# Changing a nanobody against SdhE, one residue at a time

The target is FAD assembly factor SdhE from a Deltaproteobacteria bacterium.

Target sequence: MDEERDIIIKKIRFHASKRSSLELELVLNRFLDRCLESFDCDELLSVEKLLSVDDLELSKAIFRKKSPPVEMEHGLWQRILDSIYEDE

Starting nanobody, numbered sequentially rather than by an antibody scheme: QVQLVESGGGLVQAGGSLTLSCVASGRSISGASMGWFRQAPGKEREFVAAITARDGSTNYADSVKGRFTISRDDAKNTVYLQMNSLKPEETAVYYCAAGVFLSRSSSPSDYRYWGQGTQVTVSS

Predicted complex (target, then binder):
């Protein structure tokens, strides 16, 4: 279970770092650095699914503060946005 | 991955001027906030200036306000630091850095990518 969680976390980190947009990479890593350790397994799976979204769609959702581009647990999307924008 | 390379450093007399350039490669700096930091021997890395991607808002260390100007040219993937009225205590290695679009932060930990630095020496 802990080993499986670590595998998912490594996948999430890898996909966040593989963006063609520098802006998107920077905000995704800010989110992960602040939040990733606090997520339960269902939330980790939802984040993994989120990171499968292409740069254009994900950028629109984050930078225009739109609805999440994938289904997520209640409140998770807002926690992600808050982690990116908190010191604004 | 983005690579930042500073240039324009060198030796200048007190009261003189220099323009530093930071050219990015690998990815566009469009959408990233950019900053300049400096480090003198035996001292901590010190904030100099930052410029945001969104509206071009700037932040300057109090010690350089009115003398230094940060600017960016996203079409050339380049950030500049115009330094006027230079003082001997401004002798340091100057570093370019990139961080999240909201960052006007004076903290080095808010910047993810860094250049190798360019030496500026101000002689009296």
């Amino acid at each position: 279970m802990d080993e499986e969680r670590d595998i998912i976390i490594k996948k999430i980190r890898f996909h966040a770092s593989k963006r063609s947009s520098l802006e998107l990479e920077l905000v995704l890593n800010r989110f992960l650095d602040r939040c990733l350790e606090s997520f339960d397994c269902d939330e980790l799976l939802s984040v993994e699914k989120l990171l499968s979204v292409d740069d254009l769609e994900l950028s629109k959702a984050i930078f225009r503060k739109k609805s999440p581009p994938v289904e997520m647990e209640h409140g998770l999307w807002q926690r992600i946005l808050d982690s990116i924008y908190e010191d604004e | 991955q983005v690579q930042l390379v500073e240039s324009g450093g060198g030796l200048v007399q007190a009261g003189g001027s220099l323009t530093l350039s930071c050219v990015a490669s690998g990815r566009s700096i469009s959408g990233a906030s950019m900053g300049w930091f400096r480090q003198a021997p035996g001292k901590e890395r010190e904030f100099v200036a930052a410029i945001t991607a969104r509206d071009g808002s700037t932040n300057y260390a109090d010690s350089v306000k009115g003398r230094f100007t940060i600017s960016r040219d996203d079409a050339k993937n380049t950030v500049y630091l115009q330094m006027n009225s230079l003082k001997p205590e401004e002798t340091a290695v100057y570093y370019c850095a990139a961080g999240v679009f909201l960052s006007r932060s004076s903290s080095p930990s808010d910047y993810r990518y860094w250049g190798q630095g360019t030496q500026v020496t101000v002689s009296s």

All structures and binding effects here come from computation, not from experiment.

## CDR3 and CDR2 arginines

Problem: What does R112K, in the binder's CDR3, do to the starting design?

Solution: It is predicted to weaken binding. R112 lies against target L26 and N29 and hydrogen bonds to N29, while the lysine variant has no reliable pose. Lysine keeps the charge, so arginine's reach or flat, hydrogen-bonding tip probably matters.

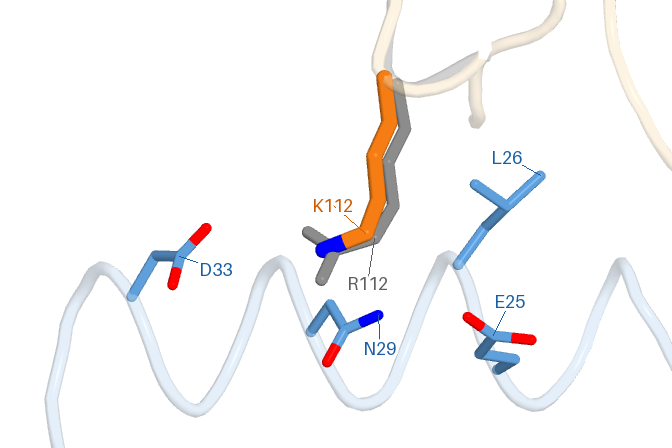
R112K near target E25, L26, N29 and D33, with the old side chain gray, the new one orange and target residues blue. Each close-up shows one of several predicted models, with close polar atoms joined by dashes; a bond that most other predictions lack is treated as absent in the text.

Problem: How does R112V fare at the same position?

Solution: Valine is also predicted to weaken binding, so the starting design remains the incumbent, the best so far. The complex is too uncertain to read, but a short hydrocarbon side chain cannot supply the hydrogen bond to target N29.

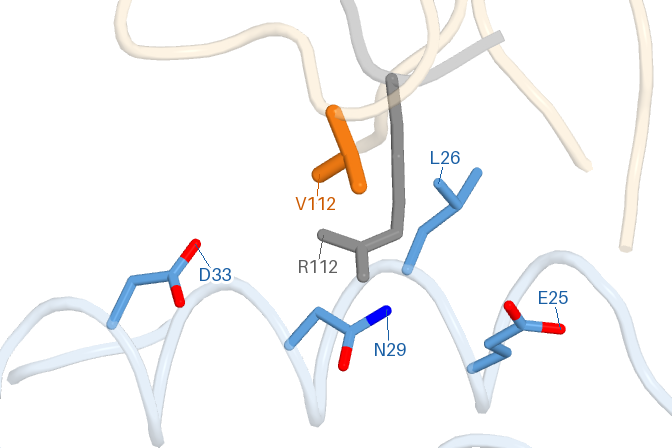
R112V with target E25, L26, N29 and D33.

Problem: What about R54F, in CDR2?

Solution: The prediction is weaker binding, and arginine stays. R54 has no consistent contact with the target and the variant has no dependable placement, so contacts do not explain the loss.

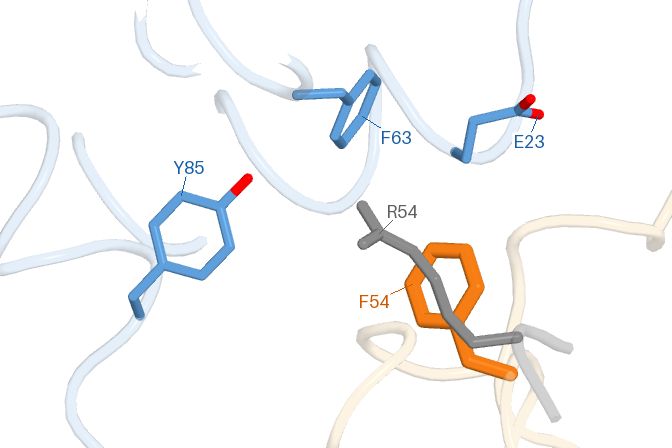
R54F with target E23, F63 and Y85.

## CDR1

Problem: What happens with R27I?

Solution: Binding is predicted to weaken. Binder R27 hydrogen bonds to the backbone of target R19, rests on L22 and forms a salt bridge with E25. The variant's pose is unresolved, but isoleucine could at best replace the nonpolar contact.

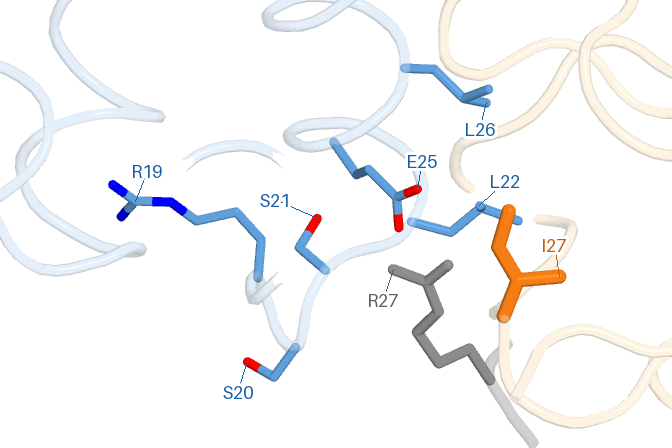
R27I, laid onto the earlier design's pose, with target R19, L22 and E25.

Problem: Does S28A, next door, make a difference?

Solution: Predicted binding is about the same, and the incumbent stands. Serine and alanine both just graze target L22, suggesting that the hydroxyl contributes little.

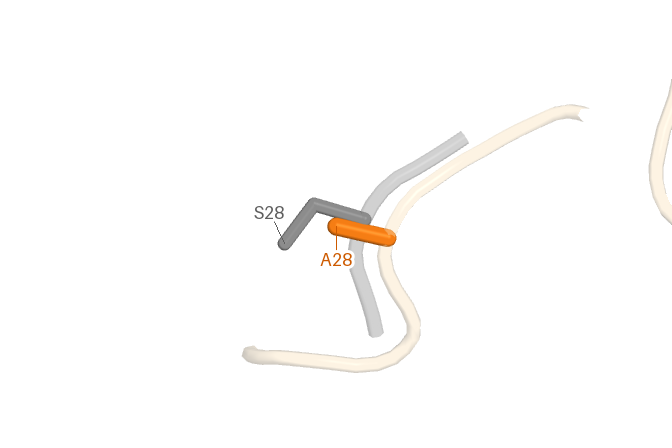
S28A, with no target residue close enough to draw.

Problem: How does R27W compare with the incumbent?

Solution: It is predicted to weaken binding, and its placement is uncertain. Tryptophan offers a broad surface but, like isoleucine, no positive charge for target E25. Both results suggest that this position needs arginine's polar tip.

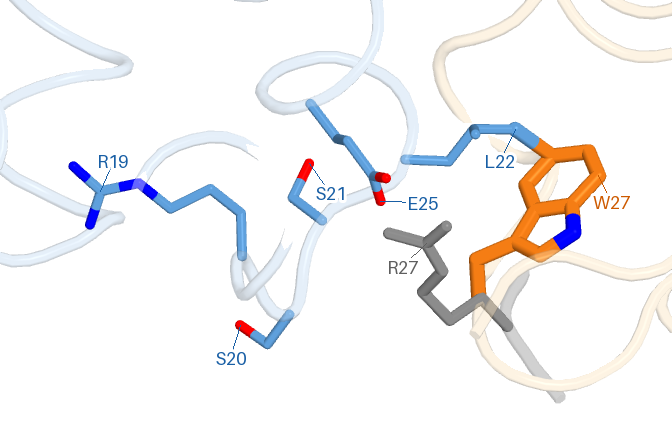
R27W with target R19, L22 and E25.

## Around target L22 to R30

Problem: What follows from G99A, in CDR3?

Solution: Weaker binding is predicted. Binder G99 only brushes target L26, and the alanine variant cannot be placed with confidence. The added methyl may crowd the loop or restrict its backbone, though the contacts cannot tell us.

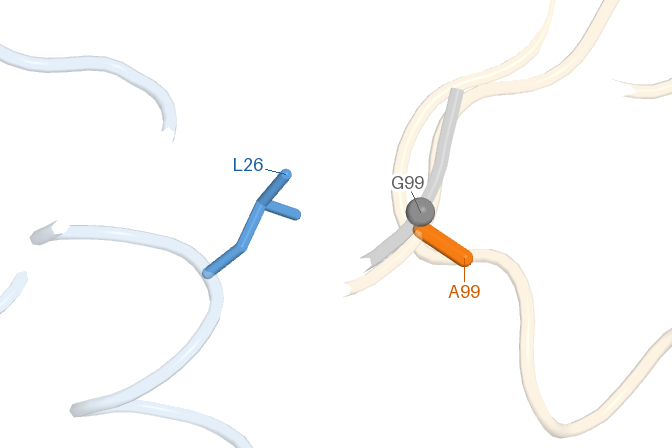
G99A beside target L26.

Problem: And Y113L, further along CDR3?

Solution: This change is predicted to weaken binding. Binder Y113 lies across target L22, E25 and L26 and hydrogen bonds to E25. No clear pose emerges for leucine, whose inability to make that bond is a plausible cause.

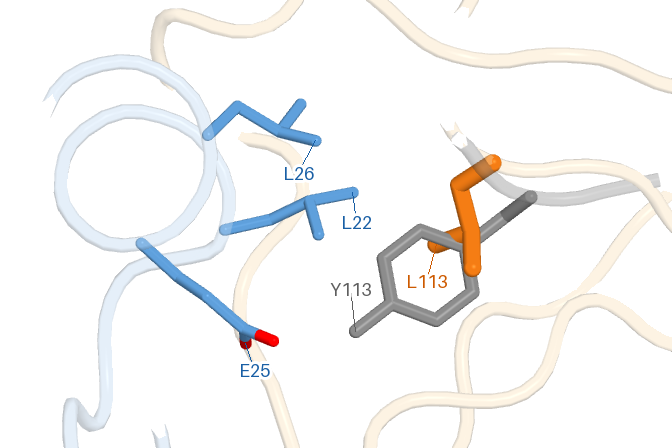
Y113L with target L22, E25 and L26.

Problem: What is the effect of G31Y, in CDR1?

Solution: Tyrosine is predicted to weaken binding. Binder G31 makes only glancing contact with target E23, and the variant's position is uncertain. There may be little room for a side chain here, or the loop may need glycine's flexibility.

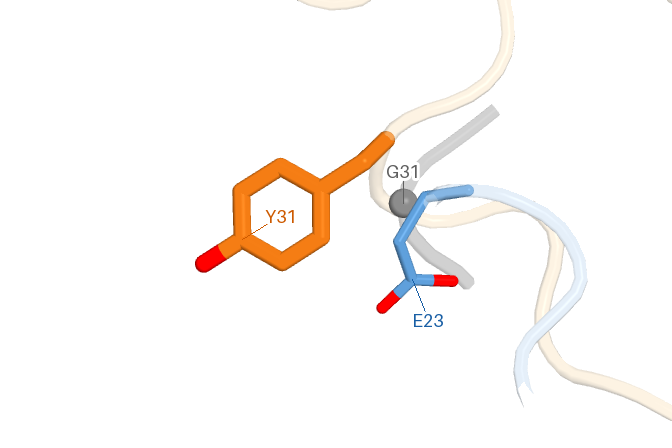
G31Y beside target E23.

Problem: Where does V100I, in CDR3, leave the design?

Solution: It is predicted to weaken binding, so the starting design is still the incumbent. Binder V100 nestles against target L26 and R30. Isoleucine gives no trustworthy pose, but its extra carbon may overfill a snug site.

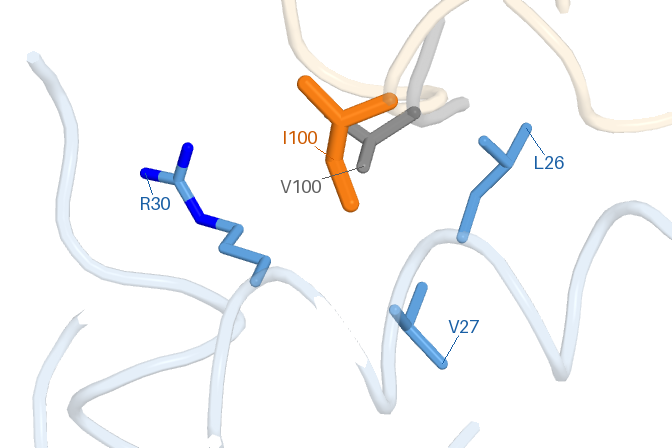
V100I with target L26, V27 and R30.

Problem: What does Y113H do?

Solution: It is predicted to strengthen binding, and this design becomes the incumbent. Histidine keeps the hydrogen bond to target E25 while giving up tyrosine's packing against L22, E25 and L26. Elsewhere, binder F101 gains contact with target I84, and binder R112 forms a salt bridge with target D33.

Set beside leucine, this suggests that the hydrogen bond matters more than bulk. The smaller ring may also let CDR3 settle differently.

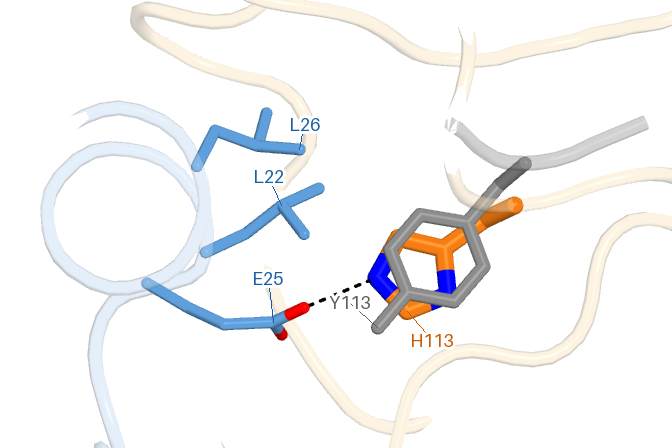
Y113H with target L22, E25 and L26.

## CDR1 near target L22 and E23

Problem: With H113 in place, how does S28D fare?

Solution: Predicted binding is essentially unchanged, and the change is not kept. Aspartate skims target L22 just as serine and alanine do, so the position seems peripheral enough to tolerate a charge.

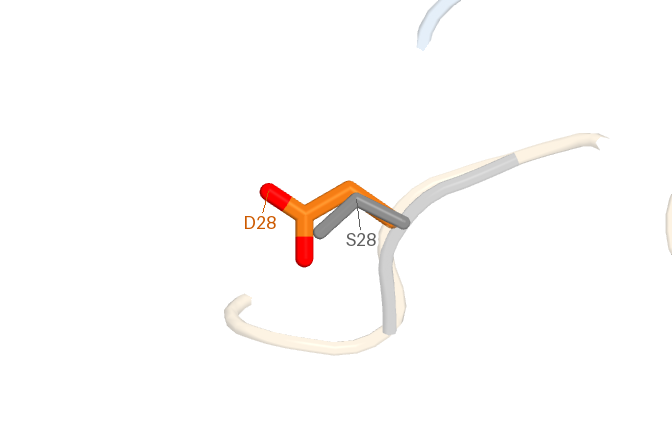
S28D, with no target residue near enough to show.

Problem: What about aspartate at another CDR1 position, G31D?

Solution: It is predicted to weaken binding sharply. No convincing pose is found, but the change puts a negative charge where glycine grazes the acidic target E23. Repulsion could add to whatever steric or backbone cost tyrosine also pays.

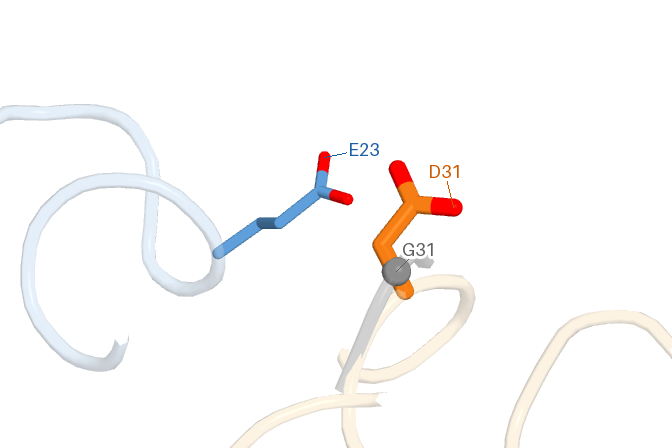
G31D beside target E23.

## The middle of CDR3 and neighboring CDR1

Problem: What comes of L102F, in CDR3?

Solution: It is predicted to strengthen binding greatly, and it joins H113 in the incumbent. Where leucine leans on target Y85, phenylalanine lies against R30 and E88. Binder R54, initially without a steady partner, gains a salt bridge to target E88, and binder R112 gains one to target E25. Binder F101 loses its contact with target I84.

A flat aromatic ring suits the long side chains of arginine and glutamate, and the new salt bridges probably contribute too.

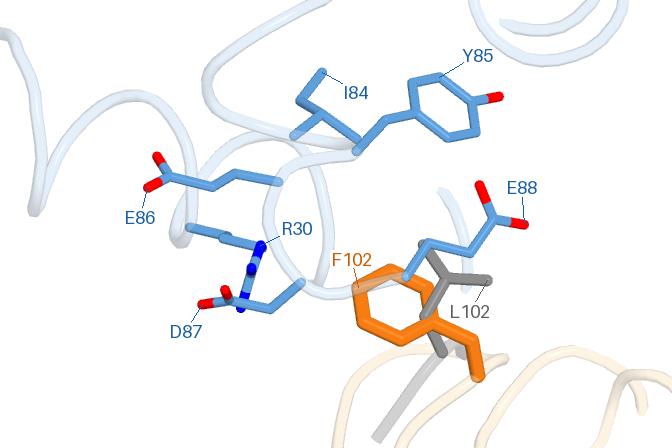
L102F with target R30, Y85 and E88.

Problem: How does this incumbent respond to V100A?

Solution: Binding is predicted to weaken greatly. Valine here fits against target L26, V27 and R30, whereas alanine hardly reaches L26 and R30. The salt bridge from binder R112 to target E25 also disappears. With both larger and smaller side chains faring worse, valine appears to be the size that fits.

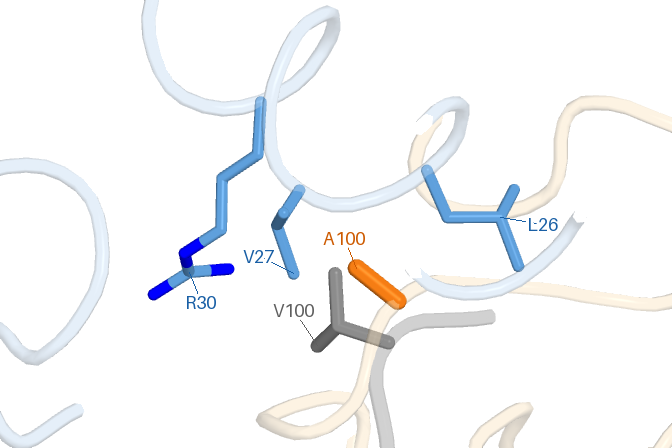
V100A with target L26, V27 and R30.

Problem: What does G31D do now that F102 is present?

Solution: Again it is predicted to weaken binding severely, and glycine stays. This time the model shows aspartate pressed against target E23, like charges close together, which supports the idea of repulsion. Binder R112 also loses its salt bridge to target D33.

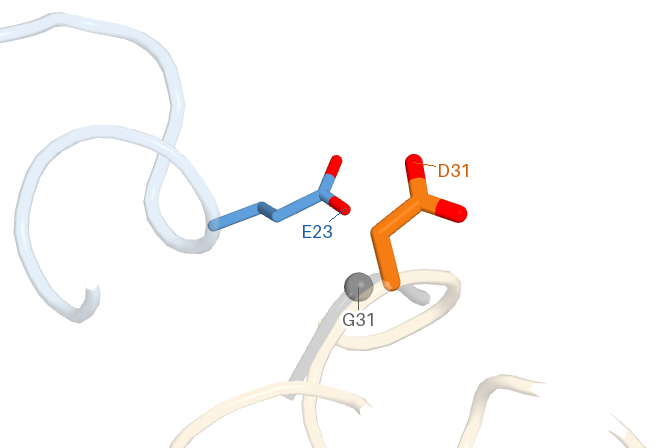
G31D in the F102 design, beside target E23.

Problem: How does F102H compare?

Solution: Histidine is predicted to weaken binding, so phenylalanine is retained. The new ring hydrogen bonds to the backbone of target I84 but gives up the contacts with R30 and E88. A broad nonpolar face seems to be worth more here than that bond.

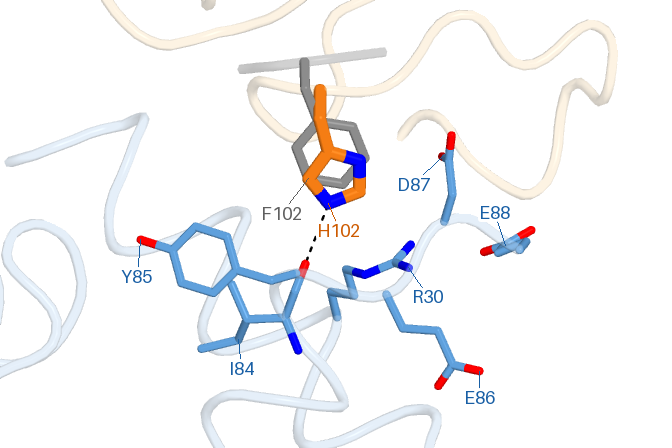
F102H with target R30, I84 and E88.

Problem: What happens with F101L, next door?

Solution: It is predicted to weaken binding by a wide margin, and the incumbent holds. Binder F101 sits among target V27, F63 and Y85, while leucine contacts E23 instead. Binder R54 and F102 also lose their interactions with target E88. The ring probably anchors the loop in this hydrophobic patch and positions other residues as well.

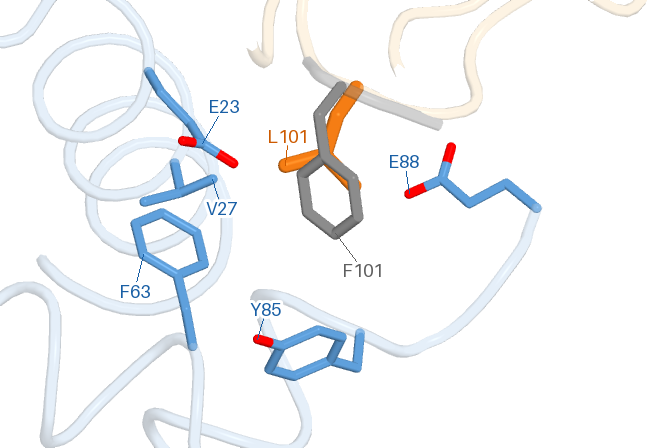
F101L with target E23, V27, F63, Y85 and E88.

## The whole interface

The best design carries Y113H and L102F. It is predicted to bind far more strongly than the start, though its modelled interface is only moderately confident.

Final sequence: QVQLVESGGGLVQAGGSLTLSCVASGRSISGASMGWFRQAPGKEREFVAAITARDGSTNYADSVKGRFTISRDDAKNTVYLQMNSLKPEETAVYYCAAGVFFSRSSSPSDYRHWGQGTQVTVSS

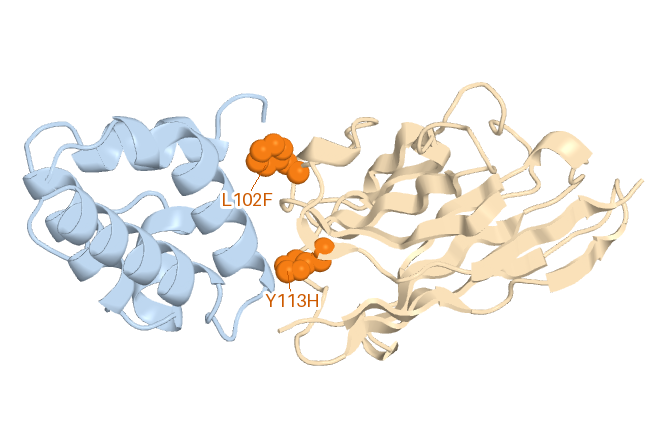
The final complex, with the target pale blue, the binder pale orange and the side chains changed by L102F and Y113H as orange spheres.

Against SdhE, the predictions favor a closely fitted nonpolar center in CDR3: valine at binder position 100 against target L26, V27 and R30, phenylalanine at 101 against V27, F63 and Y85, and phenylalanine at 102 against R30 and E88.

Around it, they favor partners for the target's acidic residues. Binder R27 pairs with target E25 and reaches the R19 backbone, binder R112 bridges target E25 and D33 and hydrogen bonds to N29, and binder R54 pairs with target E88. At binder position 113, histidine is the preferred hydrogen-bond partner for E25.

Binder position 28 tolerates the small side chains tried. The predictions argue against replacing those arginines, resizing V100, trading away either phenylalanine, or adding side chains at binder G99 and G31, especially a negative charge beside target E23.